# Changing an antibody Fv against a UmuC domain-containing protein

The target was a UmuC domain-containing protein from malvids.

Target sequence: MPGFIACKLCPELIFVPTDFKKYNYYSDLTRKVFRNYDPNFMAASLDEAYLDITEVCRERGITSAEIAEELRSRVYEETGLTCSAGVAANRLLAKVLLDVS

Starting Fv, numbered sequentially along each chain: VH: DVQLQESGPSLVKPSQTLSLTCSVTGDSIEYRIWSWIRKFPGNRLEYMGYVGYNGDTSYNPSLKSRISITRDTSKNQYYLDLNSVTTEDTATYYCANFPLKYWGQGTLVTVSA VL: DIVLTQSPATLSVTPGNSVSLSCRASQSVSTLLHWYQQKSHESPRLLIKYASLRESGIPSRFRGRGRGTRFRLSINSVETEDFGMYFCQQSREHPPTFGGGTKLEIK

Folding the sequences together gives this model.
């Protein structure tokens, strides 16, 4: 089944004021991870993106839930920041699941 | 090009504190996660813990009461302190980034009376 | 802690032959299983990350597969530079844990 991930970074312990330099730094690291899963991912903001993981799930023979778990682990390893993820068959539902989590 | 280098004593007496330094070049330690791992005689590897963003730490529960990992971003170094060592703590100690791609060369620490 | 059991403990192989190394986890680690090579007097070298993804610069003769609790590392046409220790490592649960290793040695 085709799958989408909506992912949002959670900068723990940082109570914004917006530090554009820090946000750009972590956004860039995170986007490098995303490209391994969807080279054409959709960036909604510096801290939020949508990925179409249909191809990577098919190519690797693994489920969308497994890819989401891997993606969250990889983001944490690269940035030290946790992220939330919603996984669904389409982008709108994935965003809904992200928002209730 | 990230490089890590361990330094510290090679011999520590039982009951003392083992203290090691990892010097990092080629990247700033401020925004990433940095680990300590050790390899016992007999090729057993043990992940000891890490220090990360804002100095947050996570330790192997088997070491929790004895281990401390700290950092000094102005020196681009991070540190391992292991208290109350015994001969069972004799091992080669490595510093590494997380997710364990870049490793130091390792330093053998012997705990002996 | 998640226990990783590697087998066999030792593999003797003639260069040019192919081998397969096993890693079994005591509970599912999803795809969060990584493979390292360590030669004598060297630091561990990351070969395969996330079960099947070769790290940059790793020869294509190294191939990883598996998910859940059973994983394998294959080396097609072993070269003399491949001899040494091989470790699997899981990163699904803290603390990360390593397998006991497989020694690959010349026959």
């Amino acid at each position: 089944m085709p799958g989408f991930i909506a992912c949002k970074l959670c900068p723990e312990l940082i109570f914004v004021p917006t530090d554009f330099k820090k946000y750009n730094y972590y956004s860039d690291l995170t986007r490098k991870v995303f490209r391994n899963y969807d080279p054409n991912f959709m960036a909604a903001s510096l801290d939020e993106a949508y990925l179409d993981i249909t191809e990577v799930c098919r190519e690797r023979g693994i489920t969308s839930a497994e890819i989401a778990e891997e993606l969250r682990s990889r983001v944490y390893e690269e940035t030290g920041l946790t992220c939330s993820a919603g996984v669904a068959a389409n982008r709108l539902l994935a965003k809904v699941l992200l928002d209730v989590s | 090009d990230v490089q890590l280098q361990e330094s510290g004593p090679s011999l520590v007496k039982p009951s003392q504190t083992l203290s090691l330094t990892c010097s990092v070049t080629g990247d700033s330690i401020e925004y990433r996660i940095w680990s300590w791992i050790r390899k016992f005689p007999g090729n057993r590897l043990e992940y000891m813990g890490y220090v990360g963003y804002n100095g947050d730490t996570s330790y192997n529960p088997s070491l929790k009461s004895r281990i401390s990992i700290t950092r000094d971003t102005s020196k681009n170094q991070y540190y391992l302190d292991l208290n109350s060592v015994t001969t069972e703590d004799t091992a080669t100690y490595y510093c590494a980034n997380f997710p364990l791609k870049y490793w130091g060369q390792g330093t053998l620490v012997t705990v002996s009376a | 802690d998640i226990v990783l059991t590697q087998s066999p403990a030792t593999l003797s192989v003639t260069p040019g032959n192919s081998v397969s190394l096993s890693c079994r986890a005591s509970q599912s680690v999803s795809t969060l299983l990584h493979w390292y090579q360590q030669k004598s007097h060297e630091s561990p070298r990351l070969l395969i990350k996330y079960a099947s993804l070769r790290e940059s610069g790793i020869p294509s003769r190294f191939r990883g597969r598996g998910r859940g609790t059973r994983f394998r590392l294959s080396i097609n046409s072993v070269e003399t530079e491949d001899f040494g220790m091989y470790f699997c490592q899981q990163s699904r649960e803290h603390p990360p844990t390593f397998g006991g290793g497989t020694k690959l040695e010349i026959k």

Every structure and binding outcome here came from prediction rather than measurement.

## Variant 1

Heavy-chain Arg32Lys + light-chain Ser52Glu was predicted to lower affinity. Arg32 had packed against target Leu29 and formed a salt bridge with target Glu78, whereas the shorter lysine only grazed the target. Glu52 gained a salt bridge to target Arg60. Neither change could be blamed alone, and both were dropped.

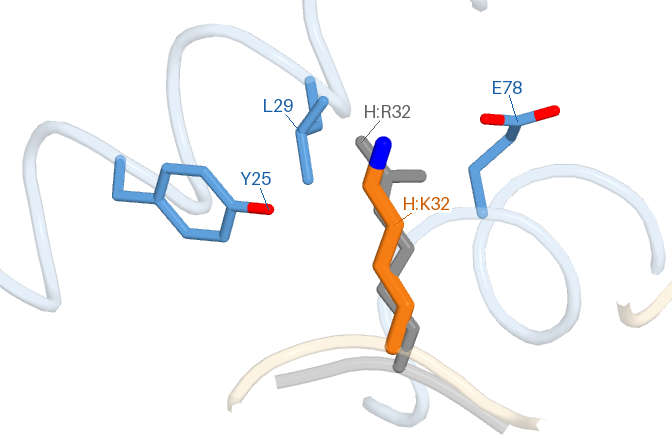
Heavy-chain Arg32Lys (old side chain gray, new orange) with target Tyr25, Leu29 and Glu78 (blue). The close-ups each come from a single predicted structure, whose polar contacts are dashed; the discussion ignores those that don't recur across predictions.

## Variant 2

Incorporating light-chain Ser52Asp left predicted affinity about the same. This CDR-L2 serine had hardly reached target Arg60, and aspartate formed a salt bridge with it. The cost of stripping water from both charges may have offset their attraction. The starting design remained the running best.

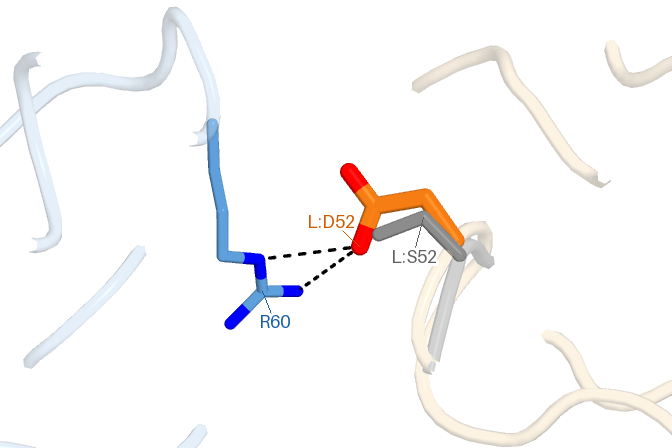
Light-chain Ser52Asp with target Arg60.

## Variant 3

Light-chain Ser52Arg, when modelled, appeared to impair binding severely. No reliable bound arrangement emerged, so repulsion between the new arginine and target Arg60 was only a plausible explanation. Serine stayed.

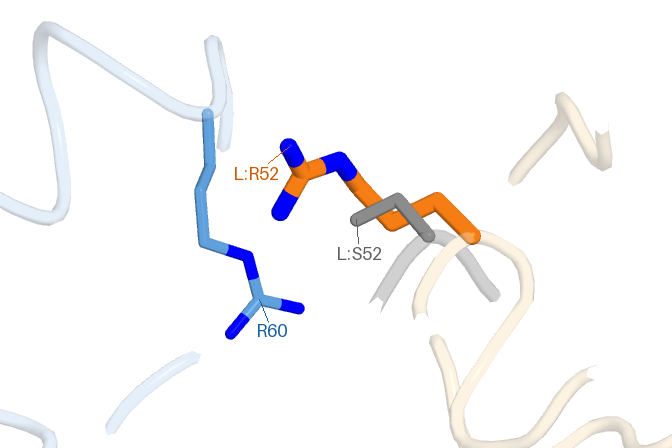
Light-chain Ser52Arg with target Arg60.

## Variant 4

The heavy-chain Tyr53Asn variant was predicted to bind better and became the running best. In CDR-H2, tyrosine had rested against target Ile14 and Tyr26 and hydrogen-bonded to target Lys22. Asparagine instead bonded to the backbone of target Thr79 and Gly80, where a helix ended. Such ends often expose backbone groups, which may have suited the small amide.

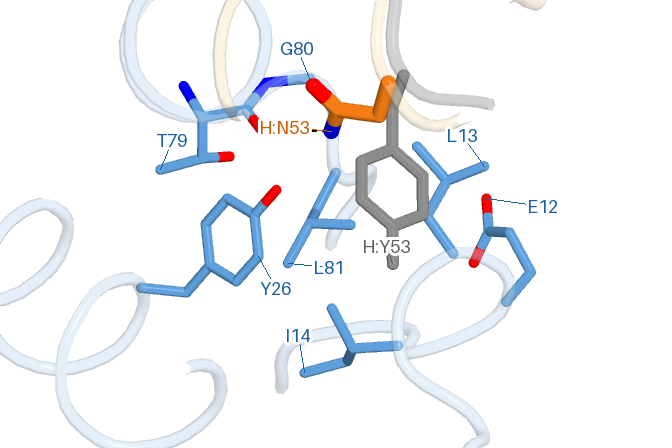
Heavy-chain Tyr53Asn with target residues including Ile14, Tyr26, Thr79 and Gly80.

## Variant 5

The heavy-chain Asn54Asp form was expected to grip about as tightly as the running best. This CDR-H2 position traded a hydrogen bond to the backbone of target Leu13 for a salt bridge with target Lys22, apparently an even exchange. Asn54 stayed.

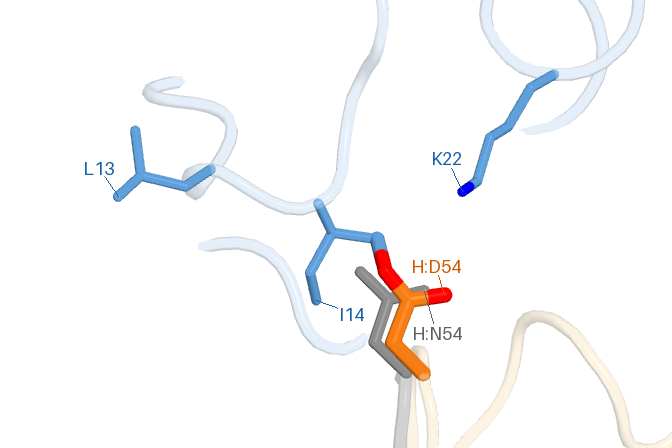
Heavy-chain Asn54Asp with target Leu13, Ile14 and Lys22.

## Variant 6

Heavy-chain Asn53Leu was computed to roughly preserve affinity. Leucine replaced asparagine's hydrogen bonds with packing against target Gly80 and Leu81, and heavy-chain Asn54 lost its bond to target Leu13. Since polar and nonpolar residues served similarly, their advantage over tyrosine may have been size. Asn53 was retained.

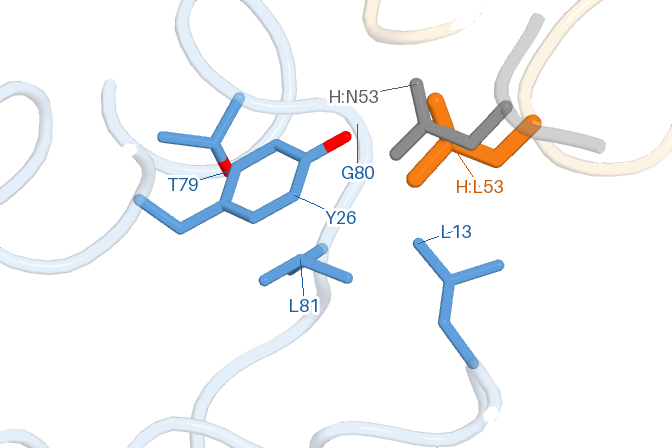
Heavy-chain Asn53Leu with target residues including Thr79, Gly80 and Leu81.

## Variant 7

Incorporating heavy-chain Ile33His + Pro99Ala boosted predicted affinity, and both changes entered the running best. In CDR-H1, His33 kept isoleucine's contact with target Gly80 but not Tyr76. In CDR-H3, Ala99 only brushed target Glu77, against which proline had packed.

Elsewhere, hydrogen bonds appeared from heavy-chain Asn53 to target Tyr26 and from light-chain Ser52 to target Arg60, while those to the backbone of target Gly80 and Leu13 disappeared. These mixed shifts did not clearly explain the gain or single out either change.

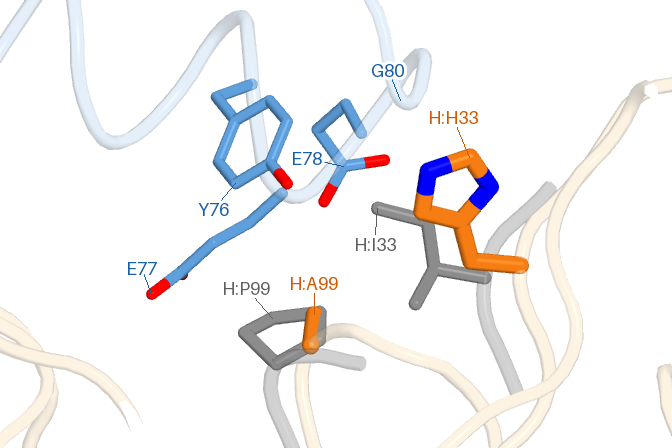
Heavy-chain Ile33His + Pro99Ala with target Tyr76, Glu77, Glu78 and Gly80.

## Variant 8

Modelling light-chain Leu32Lys suggested greatly impaired binding. The CDR-L1 leucine had lain against Glu70 and Ser73 on a target helix. Lysine formed a salt bridge with target Glu69 and a hydrogen bond with Ser73, but left Glu70, and light-chain Ser91 lost a hydrogen bond to target Glu77. Leucine's fit seemingly mattered more than charge pairing, and it stayed.

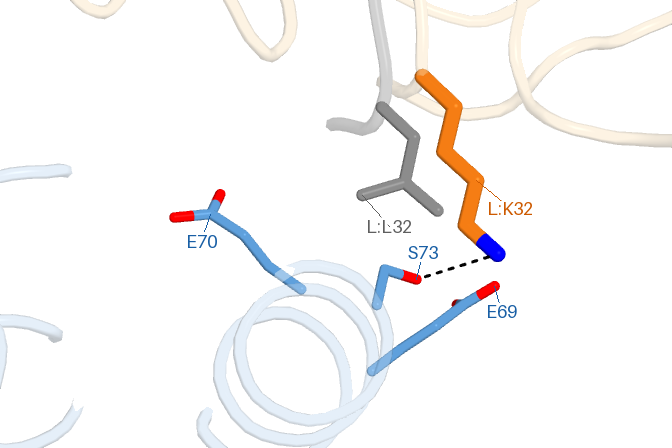
Light-chain Leu32Lys with target Glu69, Glu70 and Ser73.

## Variant 9

The heavy-chain Arg32Lys + light-chain Ser52Asp variant was predicted to bind about as well as the running best. Lys32 leaned on target Tyr25, giving up arginine's hydrogen bond there and its contacts with target Leu29 and Glu78. Asp52 turned a hydrogen bond with target Arg60 into a salt bridge. The effects may have been small or offsetting, and neither change was kept.

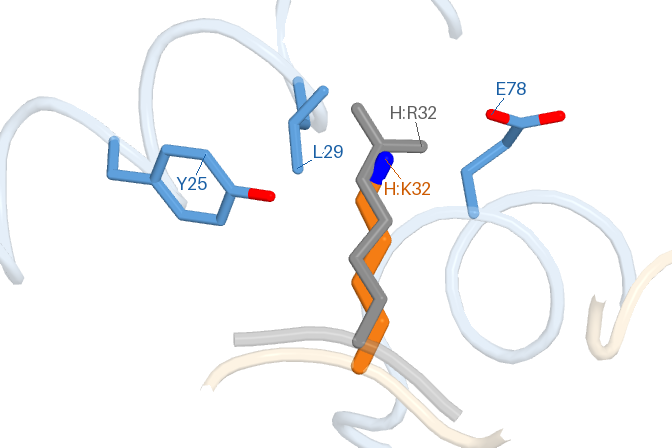
Heavy-chain Arg32Lys with target Tyr25, Leu29 and Glu78.

## Variant 10

The heavy-chain Asn54His + light-chain Leu32Asp form was expected to grip far less tightly and was dropped. His54 touched target Leu13 as asparagine had. Asp32, however, lost leucine's packing and barely reached target Ser73. Its negative charge near target Glu69 and Glu70 made it the likelier cause, although it was not tested alone.

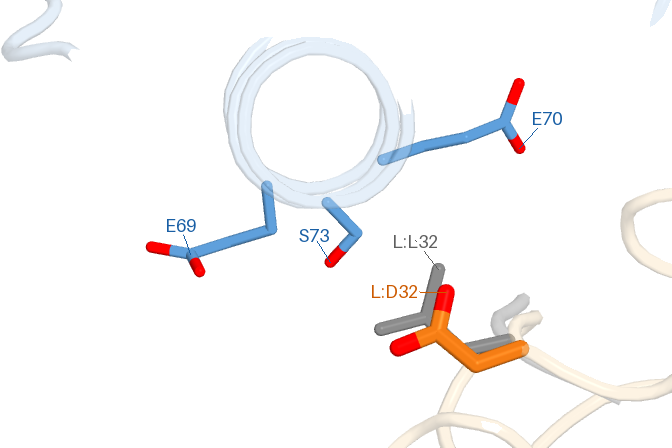
Light-chain Leu32Asp with target Glu69, Glu70 and Ser73.

## Variant 11

Heavy-chain Phe98Ile + light-chain Ser30Trp was computed to lower affinity. In CDR-H3, isoleucine kept phenylalanine's contact with target Glu77 but lost Tyr76. In CDR-L1, bulky tryptophan replaced a hydrogen bond to target Glu69 with packing, and light-chain Arg92 lost its salt bridge to that glutamate. Either change could have been responsible, and neither was kept.

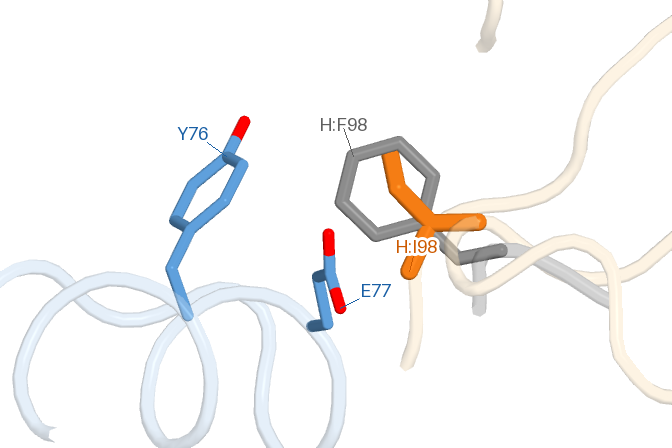
Heavy-chain Phe98Ile with target Tyr76 and Glu77.

## Variant 12

Incorporating heavy-chain Arg32Val scarcely altered predicted affinity. Valine settled against target Thr79, abandoning arginine's contacts with target Tyr25, Leu29 and Glu78. The salt bridge to Glu78 therefore looked dispensable, though Arg32 stayed in the running best.

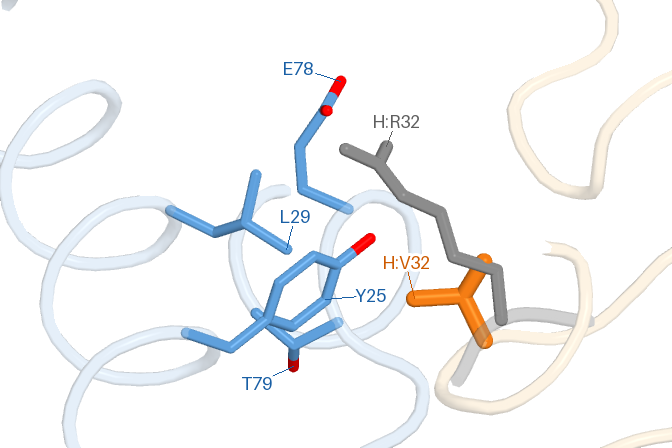
Heavy-chain Arg32Val with target Tyr25, Leu29, Glu78 and Thr79.

## Variant 13

Light-chain Tyr50Lys, as modelled, sharply impaired binding and was dropped. The CDR-L2 tyrosine had packed against target Glu70 and Arg74, hydrogen-bonded to target Glu77, and bonded through its backbone to target Arg60. The variant could not be placed confidently. Losing the ring and adding positive charge near those arginines were both possible causes.

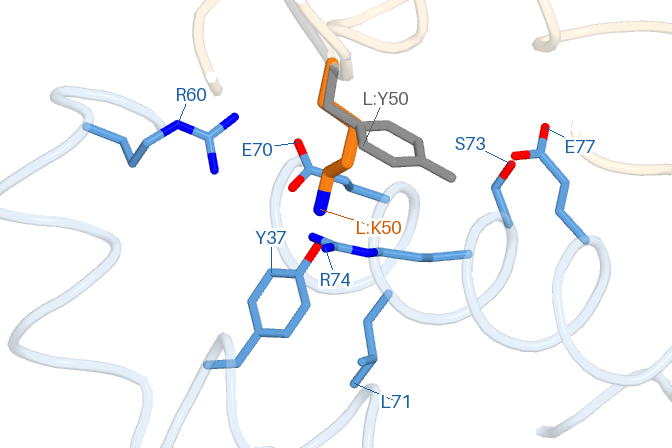
Light-chain Tyr50Lys, laid onto the running best's pose, with target residues including Arg60, Glu70, Arg74 and Glu77.

## Variant 14

The heavy-chain Arg32Lys + light-chain Pro96Lys variant was predicted to bind better and became the running best. Pro96 in CDR-L3 had made no consistent target contact, but Lys96 formed a salt bridge with target Glu77, which lost its hydrogen bonds to light-chain Tyr50 and Ser91. Lys32 packed against target Tyr25 and Leu29 without bridging to Glu78, and heavy-chain His33 gained contact with target Tyr76. Earlier pairs containing Arg32Lys had brought no gain, which pointed to Lys96, but no variant isolated it.

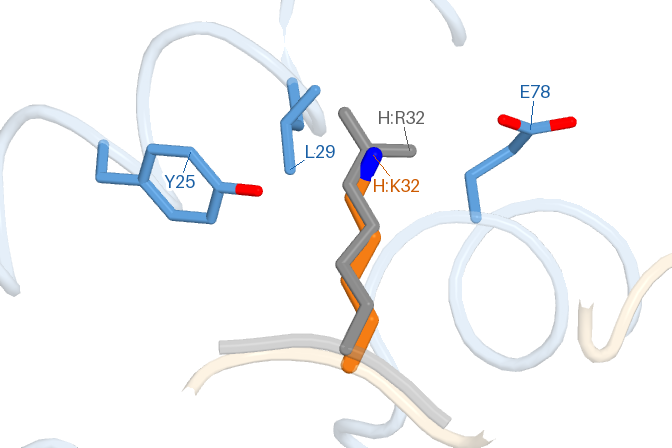
Heavy-chain Arg32Lys with target Tyr25, Leu29 and Glu78.

## Variant 15

The heavy-chain Tyr31Phe + light-chain Tyr50Phe form was expected to grip less tightly. Each change removed only a hydroxyl. Phe31 in CDR-H1 still lay against target Lys22, Tyr25 and Tyr26, Phe50 still lay against target Glu70 and Arg74, and both kept their backbone hydrogen bonds. The contacts did not explain the loss, and both tyrosines stayed.

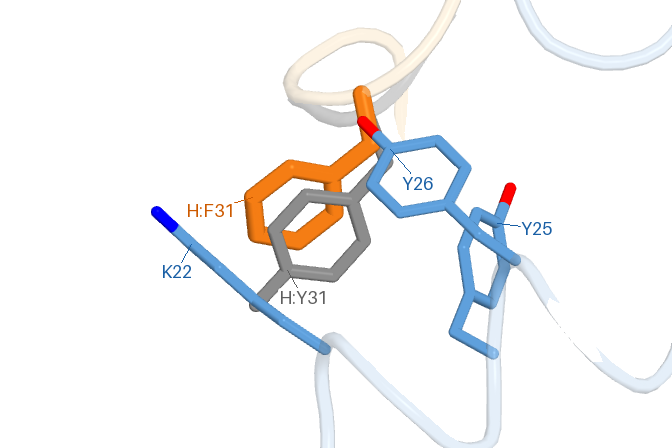
Heavy-chain Tyr31Phe with target Lys22, Tyr25 and Tyr26.

## Variant 16

Heavy-chain Tyr31Leu was predicted to leave affinity much as it was. Leucine reproduced tyrosine's packing against target Lys22, Tyr25 and Tyr26, and its backbone still bonded to Tyr26. Neither ring nor hydroxyl seemed necessary here, which cast suspicion on light-chain Tyr50Phe in the previous variant. Tyr31 was retained.

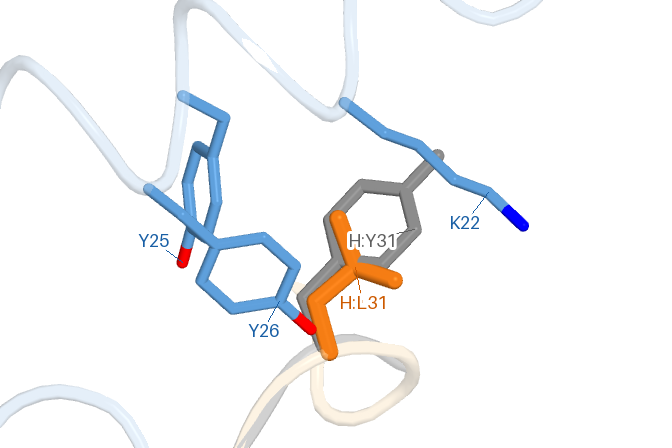
Heavy-chain Tyr31Leu with target Lys22, Tyr25 and Tyr26.

## Variant 17

Incorporating light-chain Tyr50Arg greatly reduced predicted affinity. As with lysine, no dependable complex emerged. A flexible, positive side chain was probably a poor substitute for a ring lying across target Glu70 and Arg74. Tyrosine stayed.

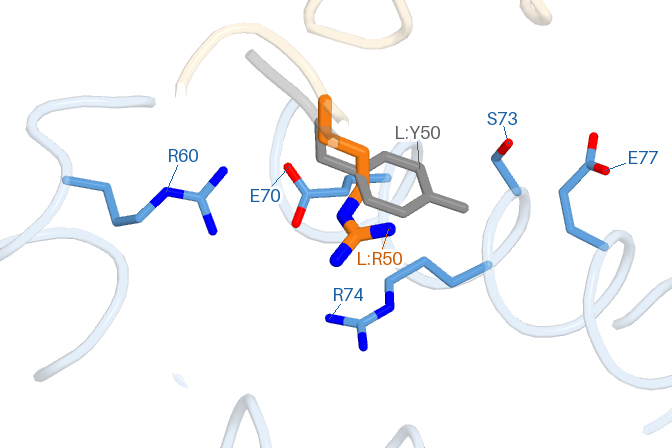
Light-chain Tyr50Arg with target Arg60, Glu70, Ser73, Arg74 and Glu77.

## The final design and the target's preferences

Variant 14 was the overall best, with far better predicted binding than the start. It carried heavy-chain Arg32Lys + Ile33His + Tyr53Asn + Pro99Ala and light-chain Pro96Lys.

Final sequence: VH: DVQLQESGPSLVKPSQTLSLTCSVTGDSIEYKHWSWIRKFPGNRLEYMGYVGNNGDTSYNPSLKSRISITRDTSKNQYYLDLNSVTTEDTATYYCANFALKYWGQGTLVTVSA VL: DIVLTQSPATLSVTPGNSVSLSCRASQSVSTLLHWYQQKSHESPRLLIKYASLRESGIPSRFRGRGRGTRFRLSINSVETEDFGMYFCQQSREHPKTFGGGTKLEIK

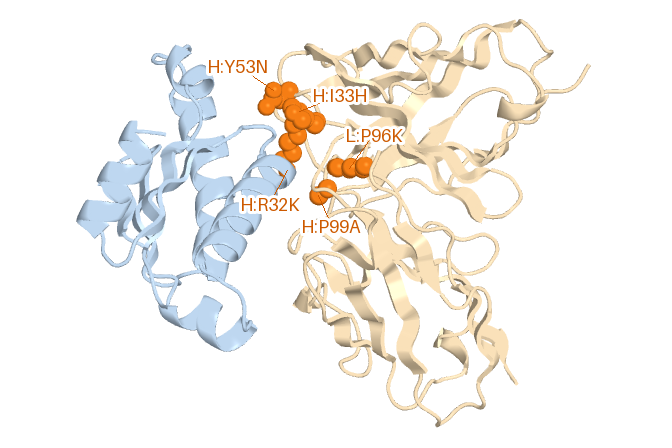
The final complex, with the target pale blue, the binder pale orange and side chains differing from the start as orange spheres.

The predictions favored uncharged packing residues against the target helix bearing Glu70, Ser73 and Arg74, namely leucine at light-chain 32 and tyrosine at light-chain 50. Around them, light-chain Arg67, Arg92 and Lys96 paired with target Glu66, Glu69 and Glu77, while heavy-chain His33 and Phe98 met target Tyr76, although none of these was tested alone.

The heavy chain appeared more tolerant. Position 31 accepted tyrosine or leucine, position 32 did not need its salt bridge, and position 53 favored asparagine or leucine over tyrosine.

The predictions argued against charge at light-chain 32 and positive charge at light-chain 50 or 52. They also gave little reason to add salt bridges for their own sake, especially at the cost of existing packing along that helix.